# Mutating a minibinder against an L-xylulose reductase-like protein

The starting design was a 63-residue minibinder that laid one strand alongside a strand of its target and one helix against a target helix. The target was an L-xylulose reductase-like protein from Bilateria, possibly a single domain of it.

Target: MADYDRTMDVNVRSVVRLTQLCVPHLSMTKGAVVNVSSLAGIRAFSDHLANCMSKAALDQFTRCVALELAPKQVRDNSVNPGLIQKEMLRRFGLNKEEYAKMIQGRVGEVSEVAKTIAFLASPDASFITGALVPLDGGRHLMCPR

Starting binder: SSSEIKLEEYYIDENGVYVFEFTVPFSEEDPSRLVIVFPPPKVSMEENLEFLKEALEELKDYN

This is the structural model for those sequences.
């Protein structure tokens, strides 16, 4: 499965290794990390096996790093965006049925993701570490039954 | 591949914190992102960039 191997290599192995290489510098500076994961790390989606697995692995990596580096005052958090309004989505749109699956009845804006990332990276989030923050208008709470 | 993770943007934010944004290109249309922050005053922006340059080169070797 070349697609599975590429997905894990890009989404997981690369992020893990870069983060590990940065640990000494993060520890010295008391830095912070924000991983941009996905709703796919929290909920399963049909035909997205490799992506779902990779984002779930990344989410647990966030928690492991947060645990290991908390004594060094280094924070590690994740944002888990759902469907976000981007150029490609704007061109193809969503049908009425897809919007109804979103509790807030809309897609998120790129700026809403950016603001959450900035908050988690800032001193205003000094007591937040190991958090996986859904940015999906509540979609992760939907029970399909 | 993992060799394609790159430092996309860096700046000093309103709190004086050095922010480094990496693109993890899963695809051109839906790249993943990683944000790393090194607060001052321990090191300069130039020292942070040199460290990250070395880390990114080392990442290519781990494949």
């Amino acid at each position: 499965m070349a697609d599975y191997d590429r997905t894990m290599d890009v989404n997981v192995r690369s992020v893990v290794r870069l983060t590990q290489l940065c640990v000494p510098h993060l520890s010295m500076t008391k830095g912070a990390v924000v991983n941009v994961s996905s709703l796919a790390g929290i909920r399963a989606f049909s035909d997205h096996l490799a992506n779902c697995m990779s984002k779930a692995a990344l989410d647990q990596f966030t928690r492991c790093v947060a645990l290991e580096l908390a004594p060094k005052q280094v924070r590690d958090n994740s944002v888990n965006p759902g469907l976000i309004q981007k150029e490609m989505l704007r061109r193809f749109g969503l049908n009425k049925e897809e919007y109804a699956k979103m509790i807030q009845g809309r897609v998120g804006e790129v700026s809403e993701v950016a603001k959450t990332i900035a908050f988690l990276a800032s001193p205003d989030a000094s007591f937040i570490t190991g958090a996986l923050v859904p940015l999906d208008g509540g979609r992760h709470l939907m029970c399909p039954r | 591949s993992s060799s394609e993770i790159k430092l996309e943007e860096y700046y000093i934010d309103e709190n004086g914190v050095y922010v480094f944004e990496f693109t993890v290109p899963f695809s051109e249309e839906d790249p993943s992102r990683l944000v790393i922050v090194f607060p001052p005053p321990k090191v300069s922006m130039e020292e942070n960039l040199e460290f990250l340059k070395e880390a990114l080169e080392e990442l290519k070797d781990y494949n």

Binder Arg33, Val35 and Val37 made backbone hydrogen bonds to target Val36, Val34 and Ala32. Binder Phe22, Leu34, Ile36, Phe38 and Phe51 covered the helical face bearing target Leu18, Cys22 and His25.

All structures and binding changes here were computed, not measured. Each mutant was compared with its parent, the best design up to that point.

## 1. F22Y

Binder Phe22, on the second strand, packed against target Leu18. The binder with F22Y was predicted to underperform the parent and was dropped. It could not be placed reliably; the added hydroxyl may have been costly to bury in a nonpolar site.

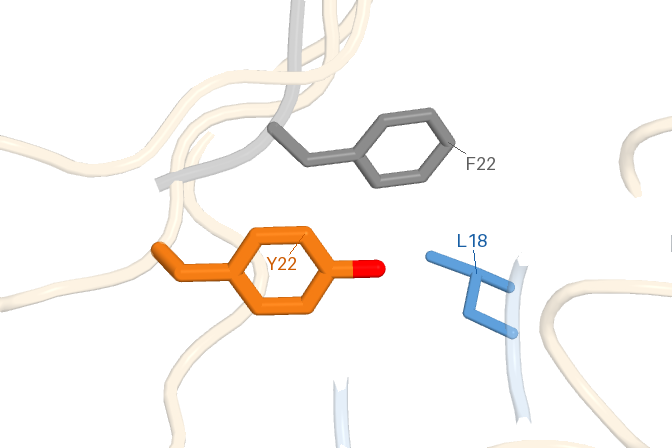
F22Y near target Leu18, overlaid on the parent's pose, with the old side chain gray, the new one orange and target residues blue. These views use one predicted model apiece and draw its polar contacts as dashes; the description keeps to bonds found in a majority of the models.

## 2. N15K, F51W and L59I

Binder loop residue Asn15 grazed target Ser122 and Pro123. On the binder's helix, Phe51 lay against target Cys22 and His25, and Leu59 against target Arg17. This mutant was predicted to be a far weaker binder than the parent, with no dependable pose. Tryptophan's bulk or isoleucine's branching may have upset the helix packing, but neither was tested alone.

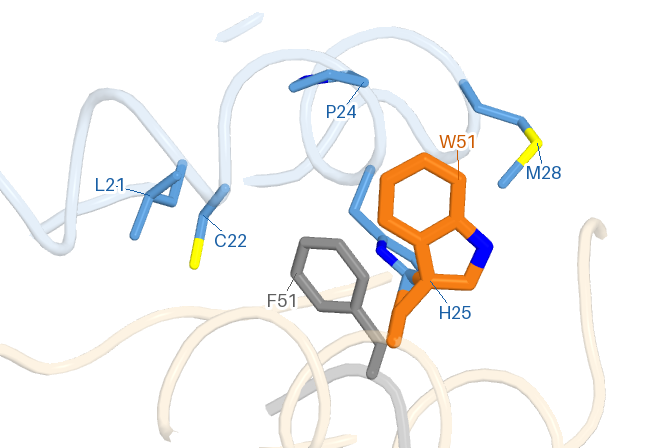
F51W with target Leu21, Cys22, Pro24, His25 and Met28.

## 3. N15K, V24I and E29F

Binder Asn15 skimmed target Ser122 and Pro123, Val24 touched target Val10, and loop residue Glu29 had no lasting partner. Modelled binding moved neither up nor down appreciably, so the parent stayed. Lys15 formed a salt bridge with target Asp124, Ile24 kept the old contact, and Phe29 found none. Binder Asp30 also hydrogen-bonded to target Asn51, yet the new polar contacts brought no net gain.

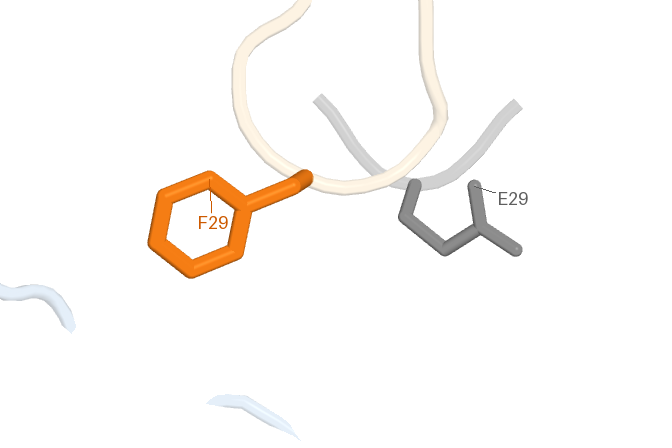
E29F, with the parent overlaid on the new pose and no target residue close enough to draw.

## 4. S1D

Ser1, at the binder's N-terminus, only brushed target Asp9. The binder with S1D roughly matched the parent in predicted binding and was not kept. Asp1 made no persistent contact, suggesting that the terminus contributed little.

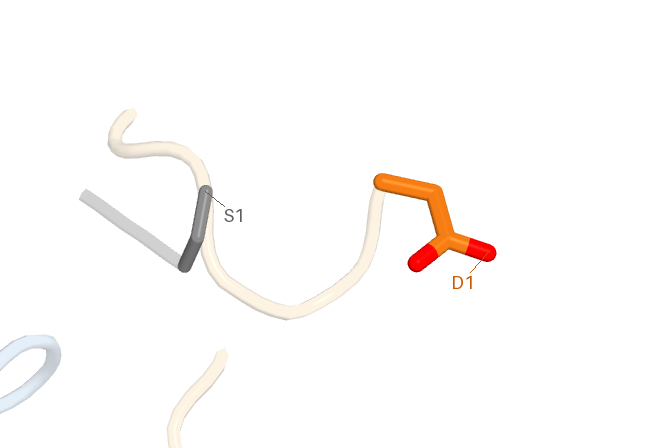
S1D, with the parent overlaid on the new pose and no target residue within drawing range.

## 5. V24I

Binder Val24, on the second strand, rested on target Val10. The V24I mutant was essentially no different from the parent in computed binding and was set aside. The larger side chain also reached target Val15, while binder Lys42 left target Thr29. The site apparently accepted either branched residue.

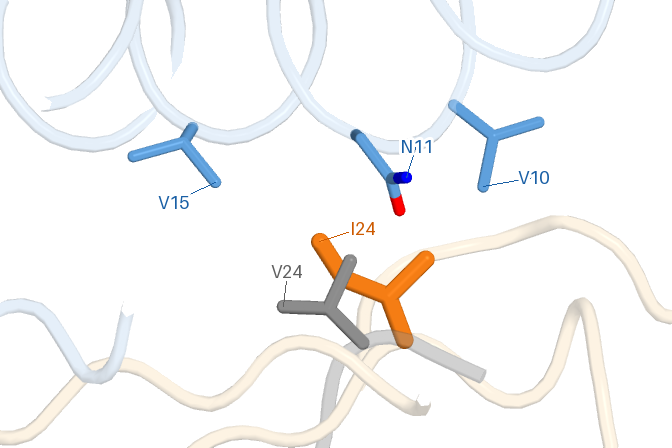
V24I with target Val10, Asn11 and Val15.

## 6. F51E

Binder Phe51 covered target Cys22 and His25. Per the model, binding after F51E fell far below the parent's, and no reliable pose emerged. Glutamate probably failed to replace the ring's packing while putting a charge on a largely nonpolar patch.

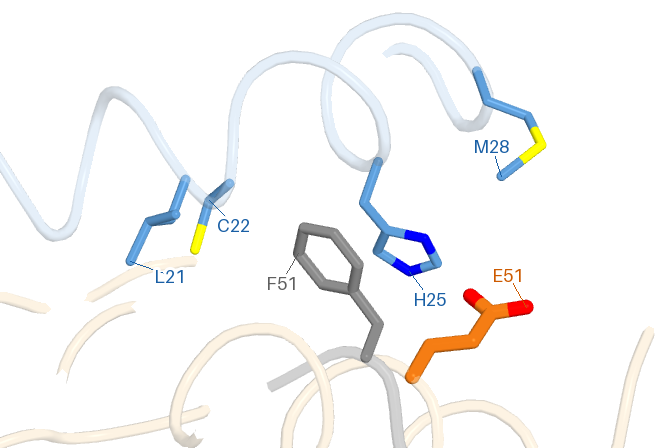
F51E with target Leu21, Cys22, His25 and Met28.

## 7. V35I

Binder Val35, in the paired strand, made a backbone hydrogen bond with target Val34 and packed on target Ile117. The binder with V35I was predicted to outbind the parent and replaced it. Ile35 kept both contacts. Elsewhere, binder Val24 reached target Val15 and binder Glu58 formed a salt bridge with target Arg17, while binder Lys42 lost target Thr29. Isoleucine suits a strand, and its extra carbon may have filled the space by target Ile117 better.

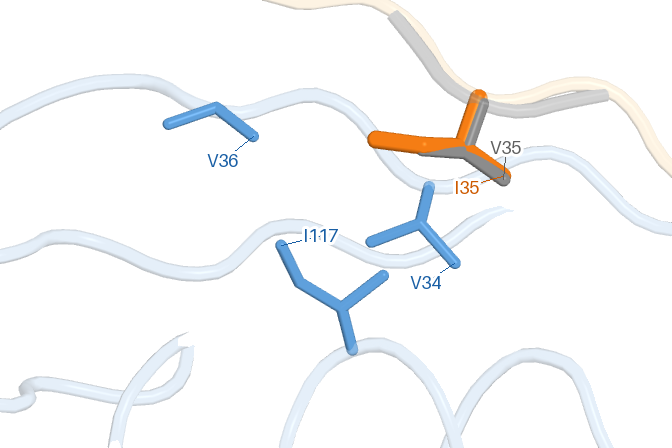
V35I with target Val34, Val36 and Ile117.

## 8. N48S

Asn48, on the binder's helix, hydrogen-bonded to target His25. The N48S mutant was a stronger binder in the prediction and became the parent. Ser48 only grazed that histidine, but binder Val43 gained contact with target Thr29. A smaller side chain may have let the neighboring loop settle closer.

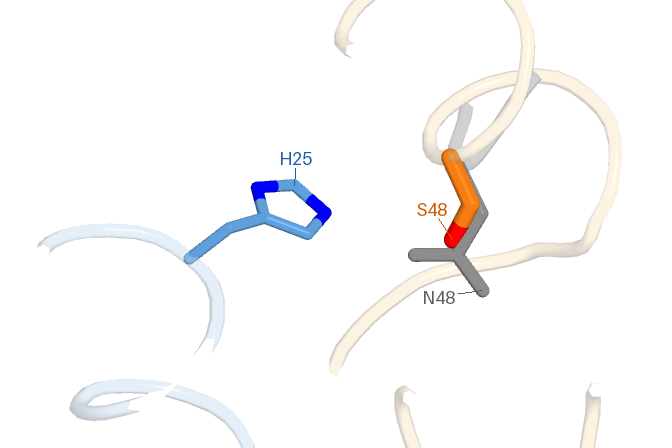
N48S with target His25.

## 9. F26N, K42F and Y62E

In the current parent, binder loop residue Phe26 sat among target Thr7, Asn11, Val12, Ser54, Lys55 and Leu58. Binder Lys42 touched target Met28, and Tyr62 lay on target Arg13 and Arg17. Predicted binding moved downward, and the parent was retained. Asn26 held no stable contact, Phe42 met target Thr29, and Glu62 formed a salt bridge with target Arg17. Emptying the Phe26 pocket was the likeliest cause, though it was not isolated.

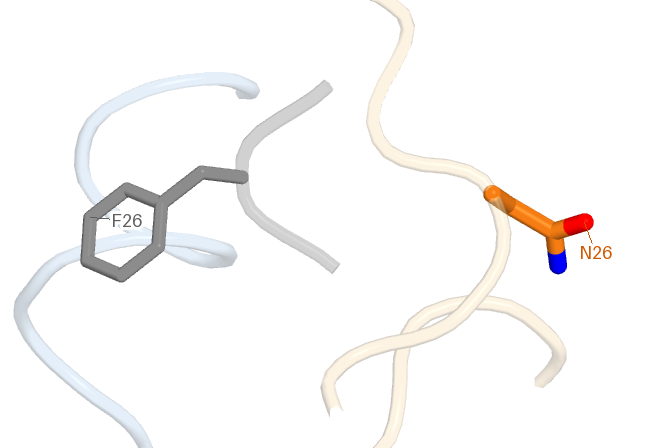
F26N, with the parent overlaid on the new pose and no target residue near enough to show.

## 10. S3G

Ser3, in the binder's N-terminal loop, lightly touched target Arg6 and Val10. The binder with S3G was expected to about match the parent and was not adopted. Gly3 skimmed target Val10 and Ser14. Binder Asp30 gained a salt bridge with target Lys86, and binder Tyr62 lost target Arg13. The terminal loop again seemed peripheral.

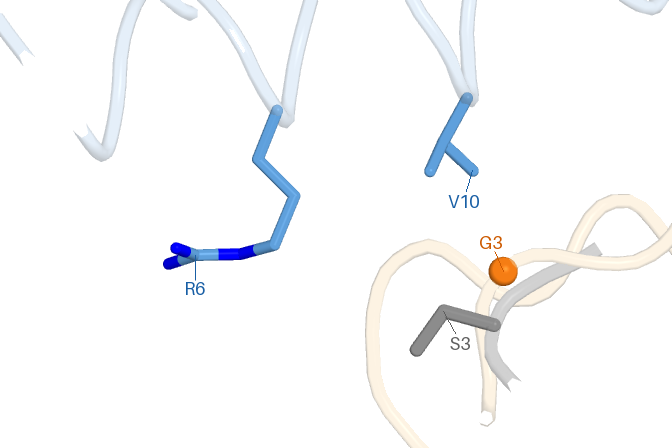
S3G with target Arg6 and Val10.

## 11. F26L, E29L and R33Q

Binder Phe26 filled the pocket between target Val12 and Leu58, Glu29 had no regular partner, and Arg33 paired with and packed on target Val36. The mutant was a much weaker binder in the model and had no trustworthy pose. Leucine may have been a poor substitute for the ring at 26, but the three effects could not be separated.

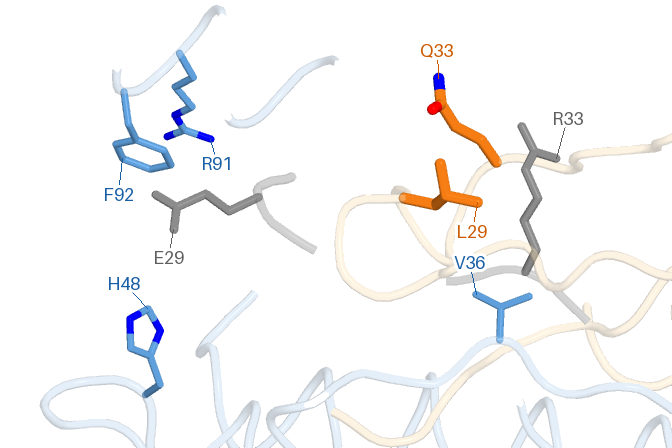
R33Q and E29L, overlaid on the parent's pose, with target Val36, His48, Arg91 and Phe92.

## 12. F38N

Binder Phe38, at the end of the paired strand, packed against target His25, Leu26 and Thr29. Computed binding after F38N dropped far below the parent's, and the mutant could not be placed with confidence. A small polar amide probably left this patch without its hydrophobic cover.

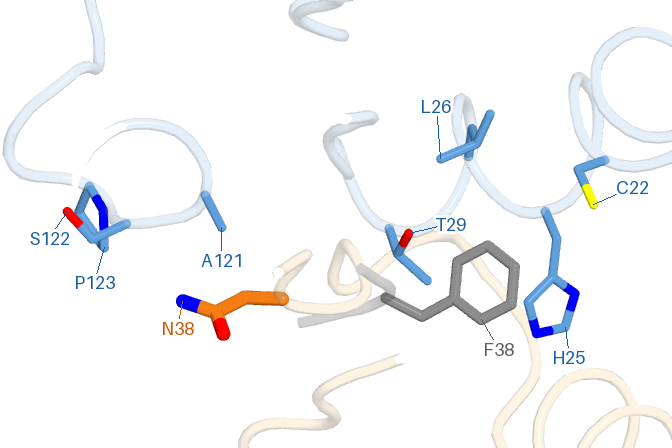
F38N, overlaid on the parent's pose, with target residues including His25, Leu26 and Thr29.

## 13. R33Y

Binder Arg33 met target Val36 through both a backbone hydrogen bond and packing. The binder with R33Y was predicted to underperform the parent and was discarded. Tyr33 preserved both interactions, and binder Glu28 gained a backbone hydrogen bond to target Arg91, so the contacts did not explain the decline.

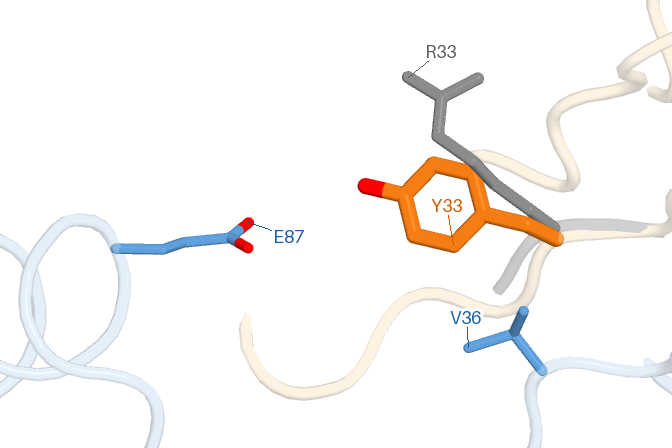
R33Y with target Val36 and Glu87.

## 14. F51Y

Binder Phe51 lay over target Cys22 and His25. The F51Y mutant was about the same as the parent in modelled binding, and the parent stood. Tyr51 stayed on target His25 and hydrogen-bonded to the backbone of target Leu21, while binder Val24 picked up target Asn11. The new bond may simply have offset the lost packing on target Cys22.

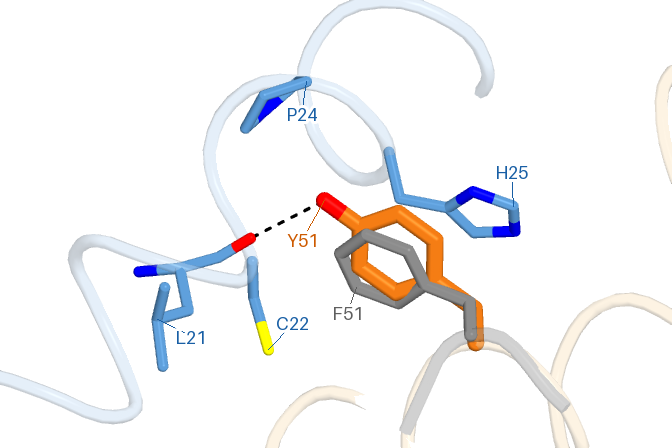
F51Y with target Leu21, Cys22, Pro24 and His25.

## 15. P25K, F38S and Y62L

The backbone of binder Pro25 hydrogen-bonded to target Asn11. Binder Phe38 covered target His25, Leu26 and Thr29, and Tyr62 lay along target Arg13 and Arg17. Predicted binding moved sharply downward from the parent's, leaving no credible pose. A small polar residue at 38 echoed F38N, although losing the rigid proline or the tyrosine could also have mattered.

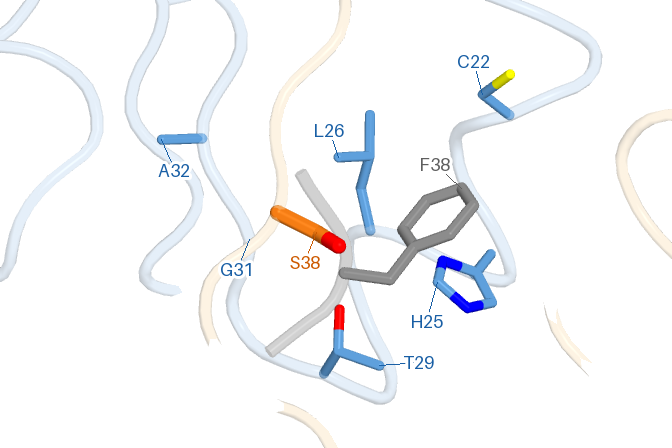
F38S with target residues including His25, Leu26 and Thr29.

## 16. E29D, S32G and F51Y

Binder Glu29 lacked a consistent partner, Ser32 hydrogen-bonded to the backbone of target Val36, and Phe51 packed on target Cys22 and His25. The binder with these mutations was predicted to outbind the parent and was carried forward.

Asp29 made a salt bridge and a backbone hydrogen bond with target Arg90, Gly32 grazed target Val36 and Lys55, and Tyr51 repeated its earlier contacts. Binder Phe26 added a backbone hydrogen bond to target Thr7, and binder Asp30 packed on target Asn51. Since F51Y alone had been neutral, the gain probably involved the other mutations, perhaps through glycine letting the loop reseat.

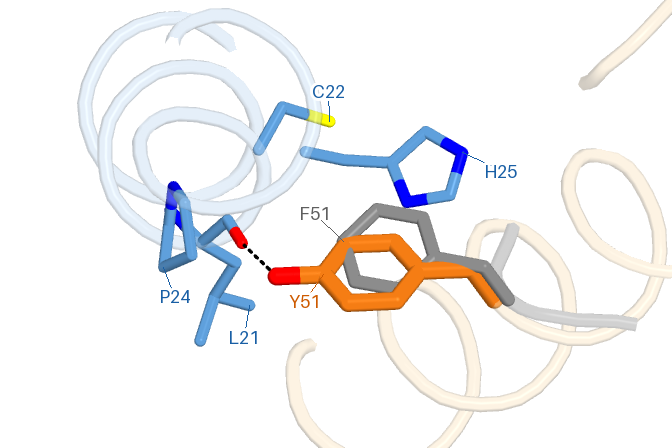
F51Y with target Leu21, Cys22, Pro24 and His25.

## 17. V17N, R33L and F38I

Binder Val17, on the second strand, had no sustained contact. Binder Arg33 paired with target Val36, and Phe38 packed on target His25, Leu26 and Thr29. This mutant was predicted to be a stronger binder than the parent and was kept.

Asn17 brushed target Ala121, Leu33 maintained pairing and packing with target Val36, and Ile38 held target His25 and Thr29. Binder Ile36, Ser48 and Leu52 gained packing on target Val33, His25 and Cys22, respectively. Binder Asp29 lost its salt bridge, and binder Leu56 left target Leu18. Compact hydrophobic side chains may have let the strand sit closer, but no single mutation could be credited.

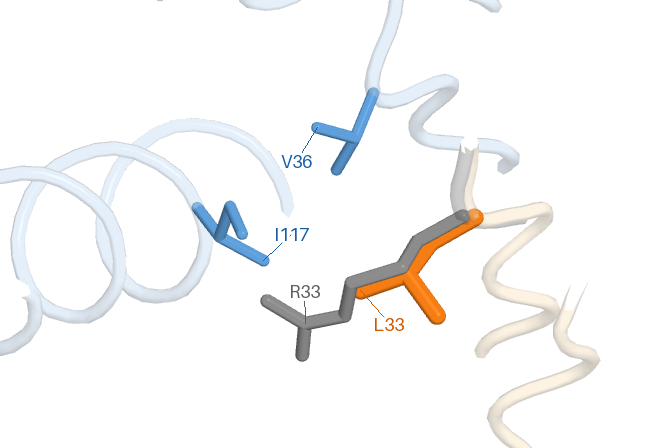
R33L with target Val36 and Ile117.

## What the predictions favored

The best design was mutant 17, carrying V17N, E29D, S32G, R33L, V35I, F38I, N48S and F51Y. It had a confidently modelled interface and was predicted to bind far better than the start.

Final binder: SSSEIKLEEYYIDENGNYVFEFTVPFSEDDPGLLIIVIPPPKVSMEESLEYLKEALEELKDYN

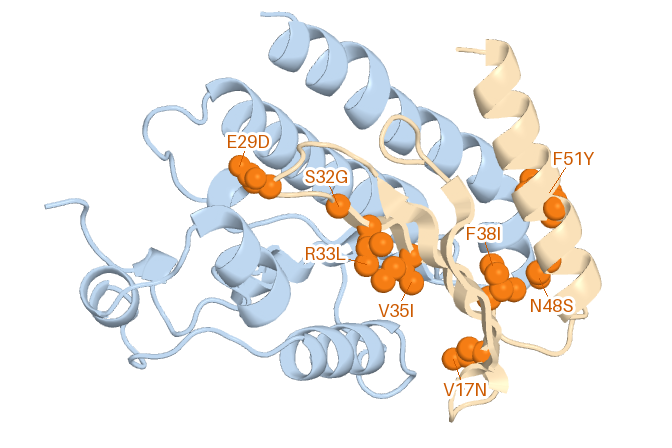
The final complex, with the target pale blue, the binder pale orange and side chains that differ from the start as orange spheres.

The predictions favored a hydrophobic binder strand paired with target Ala32, Val34 and Val36. Isoleucine beat valine at binder position 35, and the best design had leucine at 33 and isoleucine at 38. Against the target helix, they favored Phe22 on target Leu18, phenylalanine or tyrosine at 51 on target His25, and a small serine at 48. Binder Phe26 anchored the loop between target Val12 and Leu58, and both mutants that replaced it, alongside other changes, fared worse.

The substitutions to avoid, by these predictions, were small polar residues at 38, glutamate at 51, and tyrosine at 22 or 33. Changes at the N-terminus made little difference, and a new salt bridge was no guarantee of better predicted binding.